# Side-chain swaps in a minibinder against an Adineta steineri ETS domain protein

The target was an ETS domain-containing protein from Adineta steineri, and the sequence used may represent just one domain of it. The binder was a helical miniprotein of 70 residues.

Target sequence: MDAKTHRLRPPHLFEFLLRVVQHPVYALYASYSNESEGIFQVHKPKEIADLWEKIKNRQANQPMTYENFARAIRWYYPRGIMLKTNLRHTFKFSLKILNAYIIDENDNRLIFCSKEQQ

Starting binder sequence: SREEYIRRLVRYLEAGDYEGAIEAYREIVESGAPRPIRKVAAYLLSMIENPEKRPELRRHLRILKRALSQ

Predicted complex (target, then binder):
Amino acid sequence: MDAKTHRLRPPHLFEFLLRVVQHPVYALYASYSNESEGIFQVHKPKEIADLWEKIKNRQANQPMTYENFARAIRWYYPRGIMLKTNLRHTFKFSLKILNAYIIDENDNRLIFCSKEQQ
Amino acid sequence: SREEYIRRLVRYLEAGDYEGAIEAYREIVESGAPRPIRKVAAYLLSMIENPEKRPELRRHLRILKRALSQ
Repeated sequence: MDAKTHRLRPPHLFEFLLRVVQHPVYALYASYSNESEGIFQVHKPKEIADLWEKIKNRQANQPMTYENFARAIRWYYPRGIMLKTNLRHTFKFSLKILNAYIIDENDNRLIFCSKEQQ
Repeated sequence: SREEYIRRLVRYLEAGDYEGAIEAYREIVESGAPRPIRKVAAYLLSMIENPEKRPELRRHLRILKRALSQ
């Protein structure tokens, strides 16, 4: 699937991260360092921020910095979506989020598995 | 550099030189490349084995070239 979504709404940042970290085509951007714990490392900080900005706002005229990208991730910590790792360029999904979502193997779409589907 | 192996793989795939792509993949594996490079390389190789995946392969090559532009 190209970077463009087929849905009407843009993905949330954590949905973007789940897809990028799990799908092999994006492994140069980021990948799990510990998949069972949901810990991943960002390999190309500038490039992943640029990719997110284009997906989030196709008309953006200002590039997103990695600092702003990482700051947006930090807002997930009090919400329990992501957890602090204290390691540079390293982030962790909560187990709740890891267990709630899967990737459709046929088209690599993120599928929400909770009872509150759709 | 280790990204040069993946650049070579991408160039072979863009040219439709799948024998060259298989050789580039073998070099990635035998060189002990980092896991992210090995993972994307294996994925790309799995796609040339299935001709129905060729249009998707072209889209994925564009994604990779963006990551490699730096």

The site centered on a target loop (His23, Pro24, Val25, Tyr26) and the helical residues after it (Ala27, Leu28, Tyr29), with His43 and Lys44 in another loop nearby. The starting binder covered this largely nonpolar patch with helices 3 and 4, while its Glu3, in helix 1, formed a salt bridge with the target's Lys44.

All structures and outcomes below were computed by structure prediction, and none was tested experimentally. Each mutant was made from the best design so far and compared with it. Swaps always refer to the binder, and the residues they touch belong to the target.

Mutant 1 combined A42S in helix 3 with H60D in helix 4. Ala42 had no steady target contact, and His60 lay against the target's Val25. With these swaps, binding was predicted to be better, and both were carried forward. Asp60 still touched Val25 and Ser42 stayed out of the interface, so the contacts did not explain the gain.

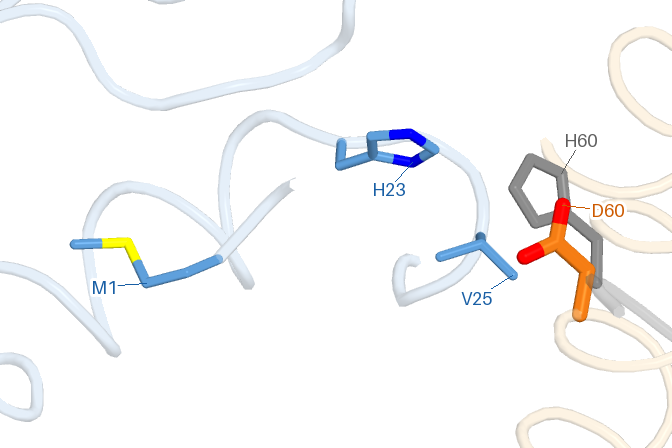
H60D beside target Met1, His23 and Val25, with the old side chain in gray, the new one in orange and target residues in blue. Throughout, dashed lines are the polar contacts of just the one model drawn; the discussion ignores those that don't recur across predictions.

Mutant 2 carried E3L and A67G. Glu3 paired with the target's Lys44, while Ala67, in helix 4, rested on Leu28 and Tyr29 and hydrogen-bonded to Lys44 through its backbone. Following these swaps, the modelled complex was much less stable, and they were dropped. Leu3 reached Leu28 but could form no salt bridge, Gly67 only grazed Tyr29 and Lys44, and the binder's Val40 and Tyr43 each lost a contact. Weakening both links to Lys44 was a plausible cause.

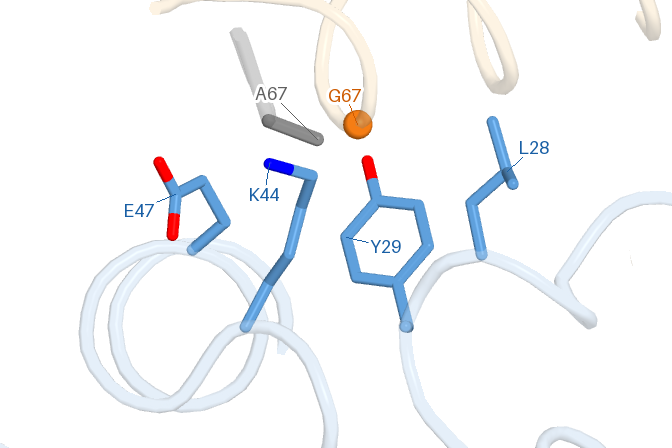
A67G with target Leu28, Tyr29, Lys44 and Glu47.

Mutant 3 paired I63M with A67E. Ile63, in helix 4, covered the target's Val25 and Tyr26 and made a backbone hydrogen bond to Tyr29, and Ala67 sat on Leu28 and Tyr29. Once these swaps were introduced, the design became a far weaker binder in the prediction and was discarded. The model could not place it reliably. Glutamate may have brought too much bulk and charge to a snug nonpolar spot, although methionine could also have contributed.

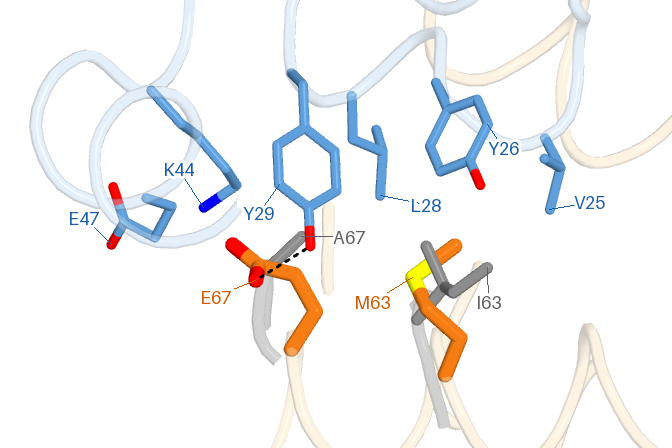
A67E and I63M with target Val25, Tyr26, Leu28, Tyr29 and Lys44.

Mutant 4 changed helix 3 with P36E and V40F. Pro36 touched the target's Ala27 and His43, and Val40 touched Ala27 and Leu28. The predicted effect on binding was strongly detrimental, and neither swap was kept. The binder shifted, leaving Glu36 without a steady partner and Phe40 on Pro24 and Val25. Its Ile6 reached Leu28, but its Lys39 and Tyr43 lost contacts with the target loop. The phenyl ring was probably too large for the original fit.

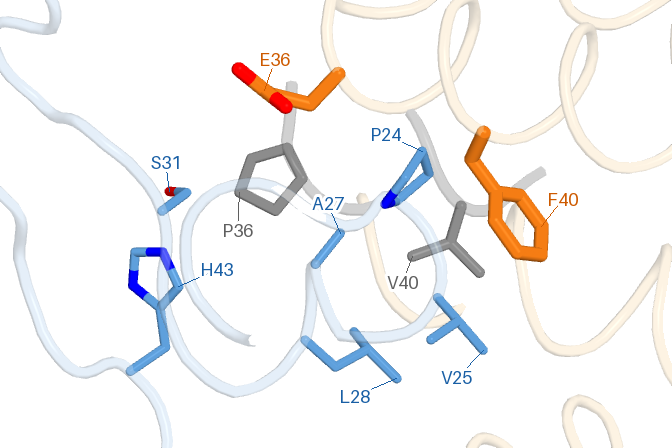
V40F and P36E with target Pro24, Val25, Ala27, Leu28 and His43.

Mutant 5 combined P36G, V40A, R66Q and L68M. Pro36 and Val40 lay against the target around Ala27, Arg66 of helix 4 sat near the like-charged Lys54, and Leu68, in the tail, touched Leu28. According to the structural model, the set increased binding, and it became the best design so far. Gly36 and Gln66 made only glancing contacts, Ala40 met Pro24, and Met68 stayed on Leu28. The binder's Arg2 gained a hydrogen bond and packing with His43, and its Glu3 reached Leu28, although its Lys39, Tyr43 and Ile63 each lost an interaction. Smaller side chains may have let helix 1 approach, and glutamine may have relieved repulsion, but no swap was tested alone.

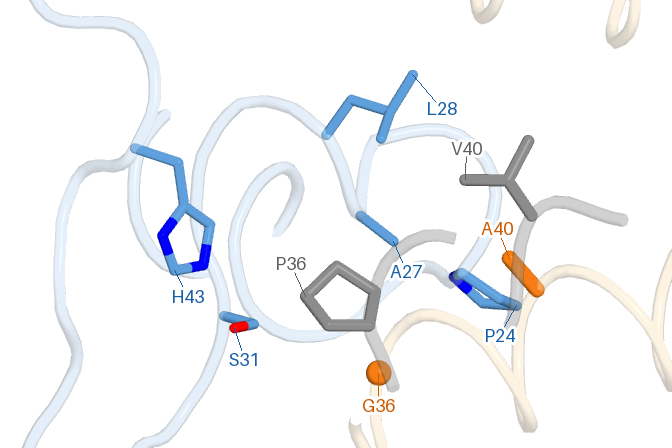
V40A and P36G with target Pro24, Ala27, Leu28 and His43.

Mutant 6 carried E56K and L64V, both in helix 4. Glu56 had no steady partner, whereas Leu64 spanned the target's Val25 and Leu28. With these swaps, binding was expected to be comparable, and the best design so far was retained. Lys56 stayed clear of the target, and the shorter Val64 touched only Leu28. The binder's Tyr43 regained Val25, but its Arg2 lost His43 and its Glu3 lost Leu28, so gains and losses may have offset each other.

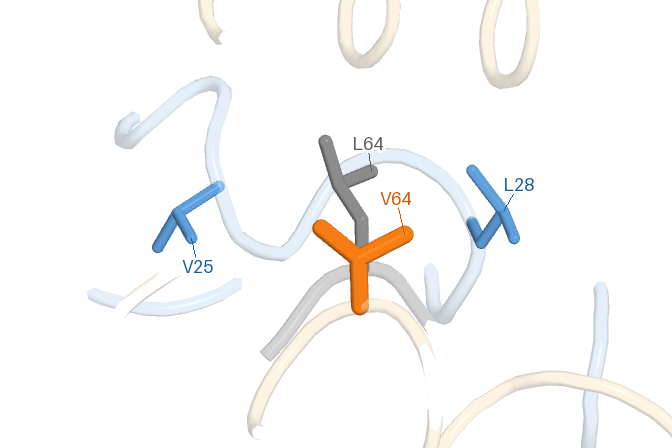
L64V with target Val25 and Leu28.

Mutant 7 combined A40I, R59E, D60W and Q66I. Ala40 touched the target's Pro24 and Asp60 touched Val25, while Arg59 (helix 4) and Gln66 only brushed Asn108 and Tyr29, respectively. Following these swaps, the predicted complex was much less stable, and the mutant was rejected. No dependable binding position emerged. Isoleucine may have crowded position 40, as phenylalanine seemed to, but the charge reversal at 59 and the other swaps could not be excluded.

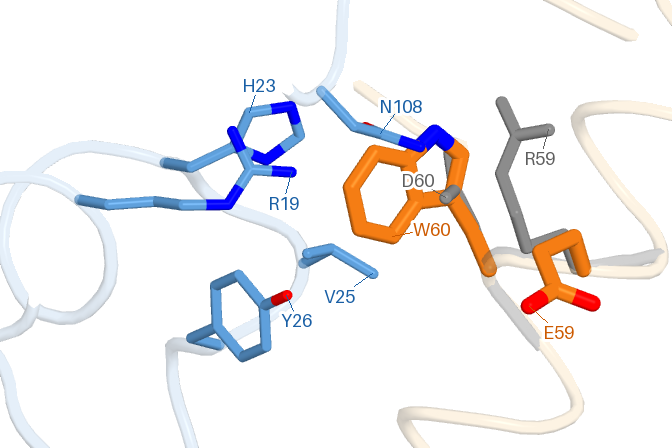
D60W and R59E, overlaid on the earlier pose, with target His23, Val25, Tyr26 and Asn108.

Mutant 8 paired R2Q with R59A. Arg2, in helix 1, hydrogen-bonded to the target's Ser31 and His43 and lay against the latter, and Arg59 grazed Asn108. Once both arginines were replaced, the design was computed to be a far weaker binder and was set aside. Neither new residue held a steady contact, and the binder's Glu3 slipped off Leu28. Glutamine probably lacked the reach and hydrogen-bonding capacity to hold helix 1 in place, though losing Arg59 may also have mattered.

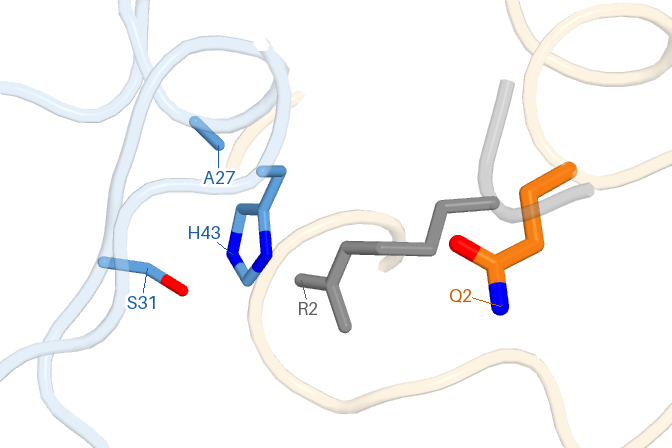
R2Q with target Ala27, Ser31 and His43.

Mutant 9 carried R2I and L64K. Arg2 bonded to the target's Ser31 and His43, and Leu64 covered Val25 and Leu28. The effect on computed binding was severely detrimental, and the swaps were dropped. The model found no convincing arrangement of the two chains. Isoleucine has no side-chain hydrogen-bond donor and lysine would put a charge on a nonpolar surface, so either could have been responsible.

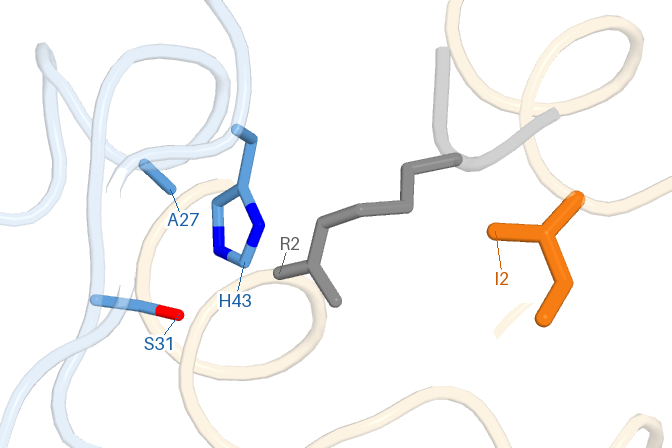
R2I, overlaid on the earlier pose, with target Ala27, Ser31 and His43.

Mutant 10 combined E3I and L64S. Glu3 touched the target's Leu28 and paired with Lys44, and Leu64 lay on Val25 and Leu28. According to the model, these swaps sharply decreased binding, and they were not kept. The binder's placement was uncertain. Losing the salt bridge and much of the nonpolar surface at position 64 offered a likely explanation.

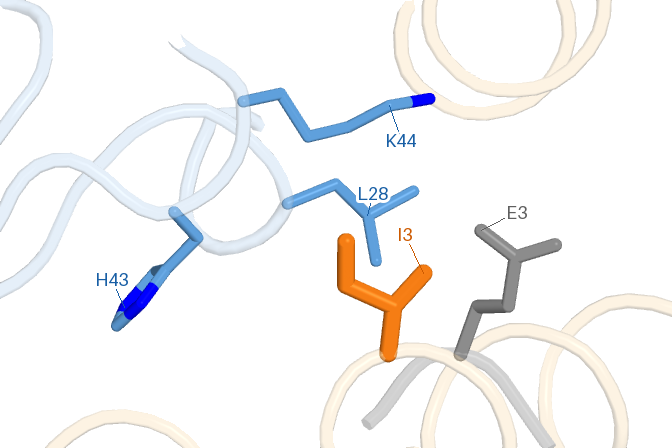
E3I with target Leu28, His43 and Lys44.

Mutant 11 carried K39R, E56M, I63H and L64W. Lys39, in helix 3, formed a salt bridge with the target's Glu35, Glu56 had no steady contact, and Ile63 and Leu64 together covered Val25, Tyr26 and Leu28. With this set, binding was predicted to be far poorer, and the mutant was discarded. No trustworthy complex was obtained. Arginine preserved the charge at 39, so suspicion fell mainly on the polar histidine and bulky tryptophan at the center of the interface.

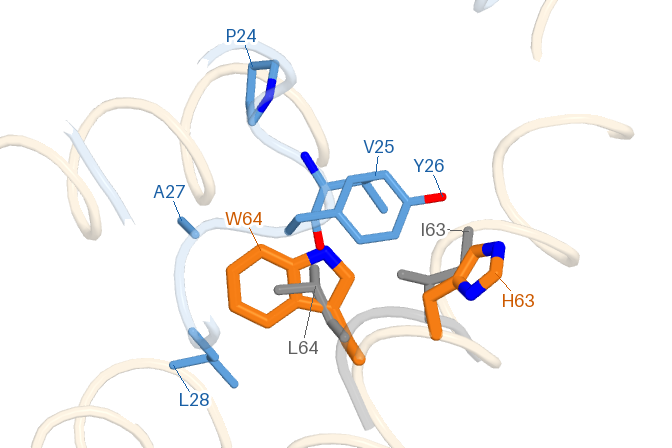
L64W and I63H with target Pro24, Val25, Tyr26, Ala27 and Leu28.

Mutant 12 paired Y43D with D60N. The binder's Tyr43, in helix 3, rested on the target's His23 and Pro24, and Asp60 on Val25. Following these swaps, the modelled complex was far less stable, and neither was retained. The binder had no well-defined position. Asparagine is close to aspartate in size, so exchanging an aromatic ring for a short, charged side chain at 43 seemed the likelier cause.

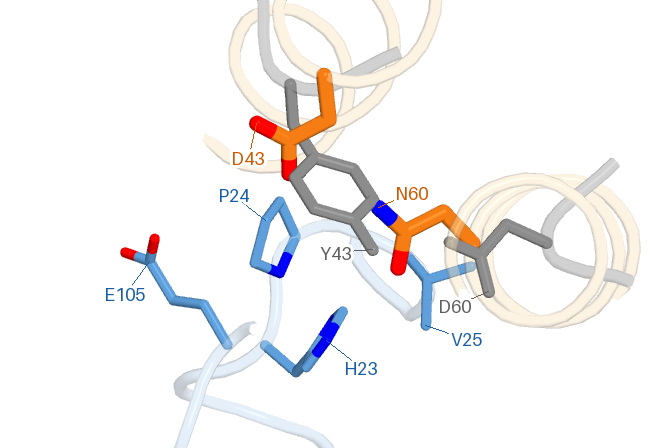
Y43D and D60N, overlaid on the earlier pose, with target His23, Pro24, Val25 and Glu105.

Mutant 13 combined E3Q, Y43R, R59Y and I63E. Glu3 engaged the target's Leu28 and Lys44, Tyr43 touched His23 and Pro24, Arg59 brushed Asn108, and Ile63 covered Val25 and Tyr26. Once these swaps were introduced, the design was expected to bind far more weakly and was rejected. It could not be docked with confidence. Neutralizing the salt bridge and charging two packing positions were all plausible contributors.

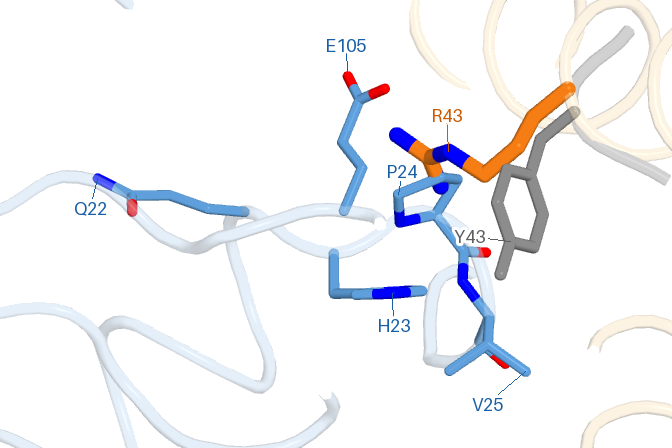
Y43R, overlaid on the earlier pose, with target Gln22, His23, Pro24, Val25 and Glu105.

Mutant 14 carried G36I and R59L. Gly36 and Arg59 made only marginal contact, with the target's Ala27 and Asn108, respectively. The predicted effect on binding was strongly detrimental, and both swaps were dropped. The model gave no reliable pose, which such slight contacts did little to explain. Isoleucine may have needed room that glycine left free, or Arg59 may have had a less direct role.

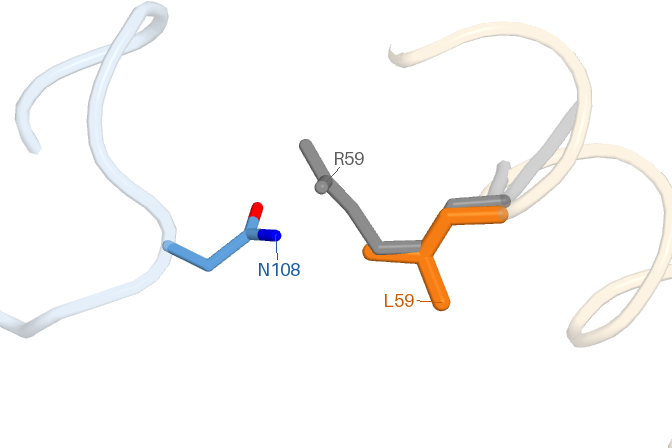
R59L, overlaid on the earlier pose, with target Asn108.

Mutant 15 paired Y43L with D60W. Tyr43 lay on the target's His23 and Pro24, and Asp60 on Val25. According to the structural model, these swaps left binding about the same, and they were not adopted. In a shifted pose, Leu43 touched only Pro24, while Trp60 spread over His23, Pro24 and Val25. The binder's Lys39 regained Pro24 and its Ile63 regained the bond to Tyr29, but its Leu64 lost Val25. Tryptophan may have replaced the coverage that tyrosine had supplied, and its tolerance here suggested that it alone did not account for mutant 7.

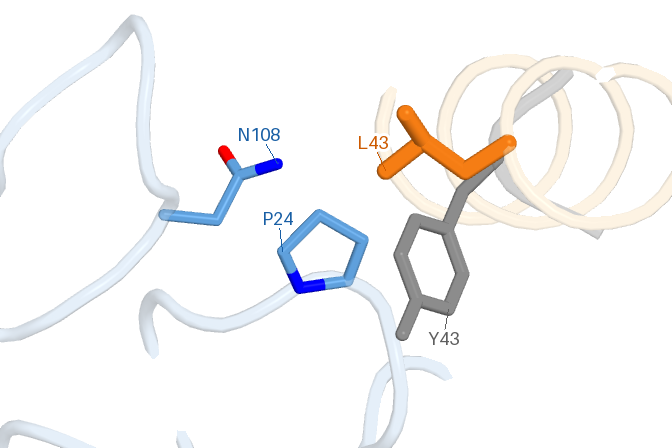
Y43L, with the earlier binder overlaid on the new pose, beside target Pro24 and Asn108.

Mutant 16 combined E3P and R59S. Glu3 held the target's Leu28 and Lys44, and Arg59 grazed Asn108. With these swaps, binding was computed to be much poorer, and the mutant was set aside. Its position on the target was unresolved. Proline removed the charge that paired with Lys44 and may have disturbed the start of helix 1, although Arg59 was again lost at the same time.

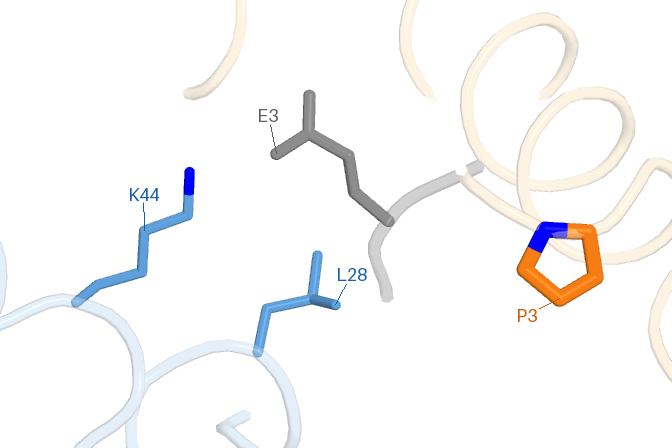
E3P, overlaid on the earlier pose, with target Leu28 and Lys44.

Mutant 17 carried A40S and L64V. Ala40 touched the target's Pro24, and Leu64 spanned Val25 and Leu28. Following these swaps, the predicted complex was more stable, and this became the best design so far. Ser40 hydrogen-bonded to the backbone of Pro24, while Val64 touched Val25 and Leu28 only lightly. The binder's Arg2 gained a bond to the backbone of Ala27, its Tyr43 regained Val25, and its Ile63 recovered the backbone bond to Tyr29. Because L64V had brought no gain in mutant 6, the small, hydrogen-bonding serine was the likelier source, though the two swaps may have acted together.

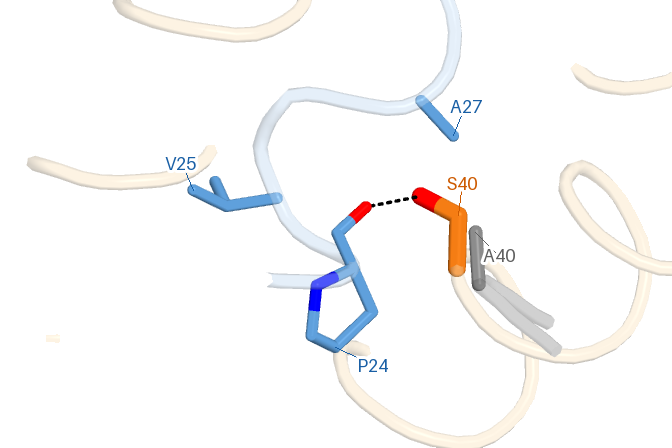
A40S with target Pro24, Val25 and Ala27.

Mutant 18 combined I37T, Q66M, M68W and S69W. Ile37, in helix 3, grazed the target's Leu28, and Gln66 brushed Tyr29, Glu47 and Lys54. In the tail, Met68 lay on Leu28 and Ser69 hydrogen-bonded to Lys44. Once these swaps were introduced, the design became a far weaker binder in the model and was discarded. No credible pose remained. Two adjacent tryptophans may have crowded the tail and removed its bond to Lys44.

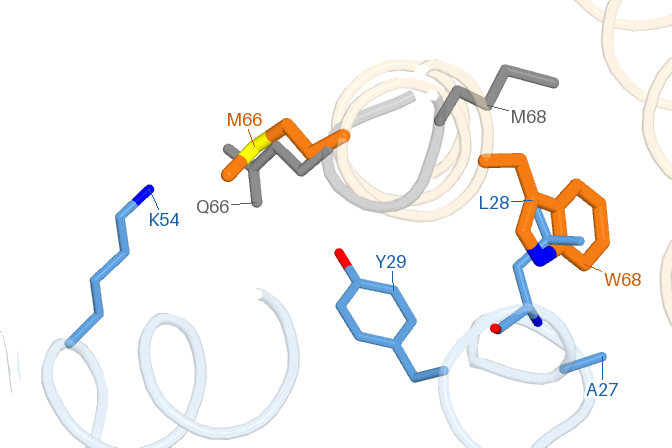
Q66M and M68W, overlaid on the earlier pose, with target Ala27, Leu28, Tyr29 and Lys54.

The best design overall was mutant 17, which differed from the start by P36G, V40S, A42S, H60D, L64V, R66Q and L68M. Its predicted binding was far better than that of the starting design, and its interface was modelled with confidence.

Final binder sequence: SREEYIRRLVRYLEAGDYEGAIEAYREIVESGAPRGIRKSASYLLSMIENPEKRPELRRDLRIVKQAMSQ

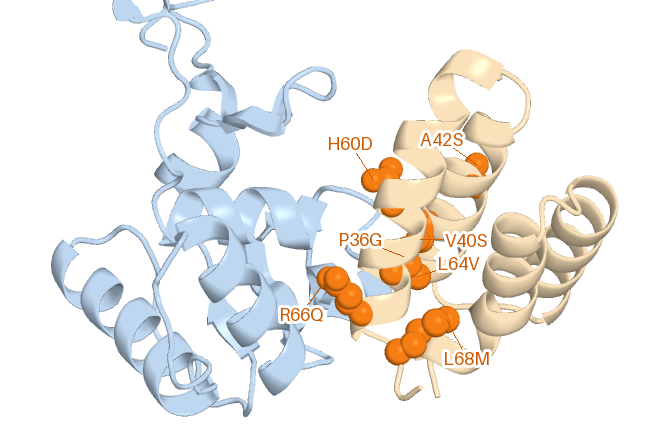
The whole final complex, with the target in pale blue, the binder in pale orange and side chains that differ from the start as orange spheres.

Because every mutant combined swaps, the preferences at individual positions remain inferences. The predictions favored nonpolar cover for the target stretch from His23 to Tyr29: the binder's Tyr43 on His23, Pro24 and Val25, Ile63 on Val25, Tyr26 and Tyr29, a compact Ala67 on Leu28 and Tyr29, and Met68 on Leu28. Position 64 accepted leucine or valine. Position 60, beside Val25, was more permissive, taking aspartate or, alongside Leu43, tryptophan.

Around this core, the predictions favored polar anchors: Arg2 reaching the target's Ala27 backbone and His43, Glu3 paired with Lys44, and further hydrogen bonds to Lys44 from Ser69 and the backbone of Ala67. The best design had small residues at 36 and 40, with Ser40 bonded to the Pro24 backbone, and a neutral glutamine at 66 near Lys54.

The predictions argued against bulk at binder positions 36, 40, 64 and in the tail, against charge at 43, 63, 64 and 67, and against replacing Arg2 or Glu3. They also favored keeping Arg59, since every mutant lacking it fared far worse, although its slight target contact did not explain why.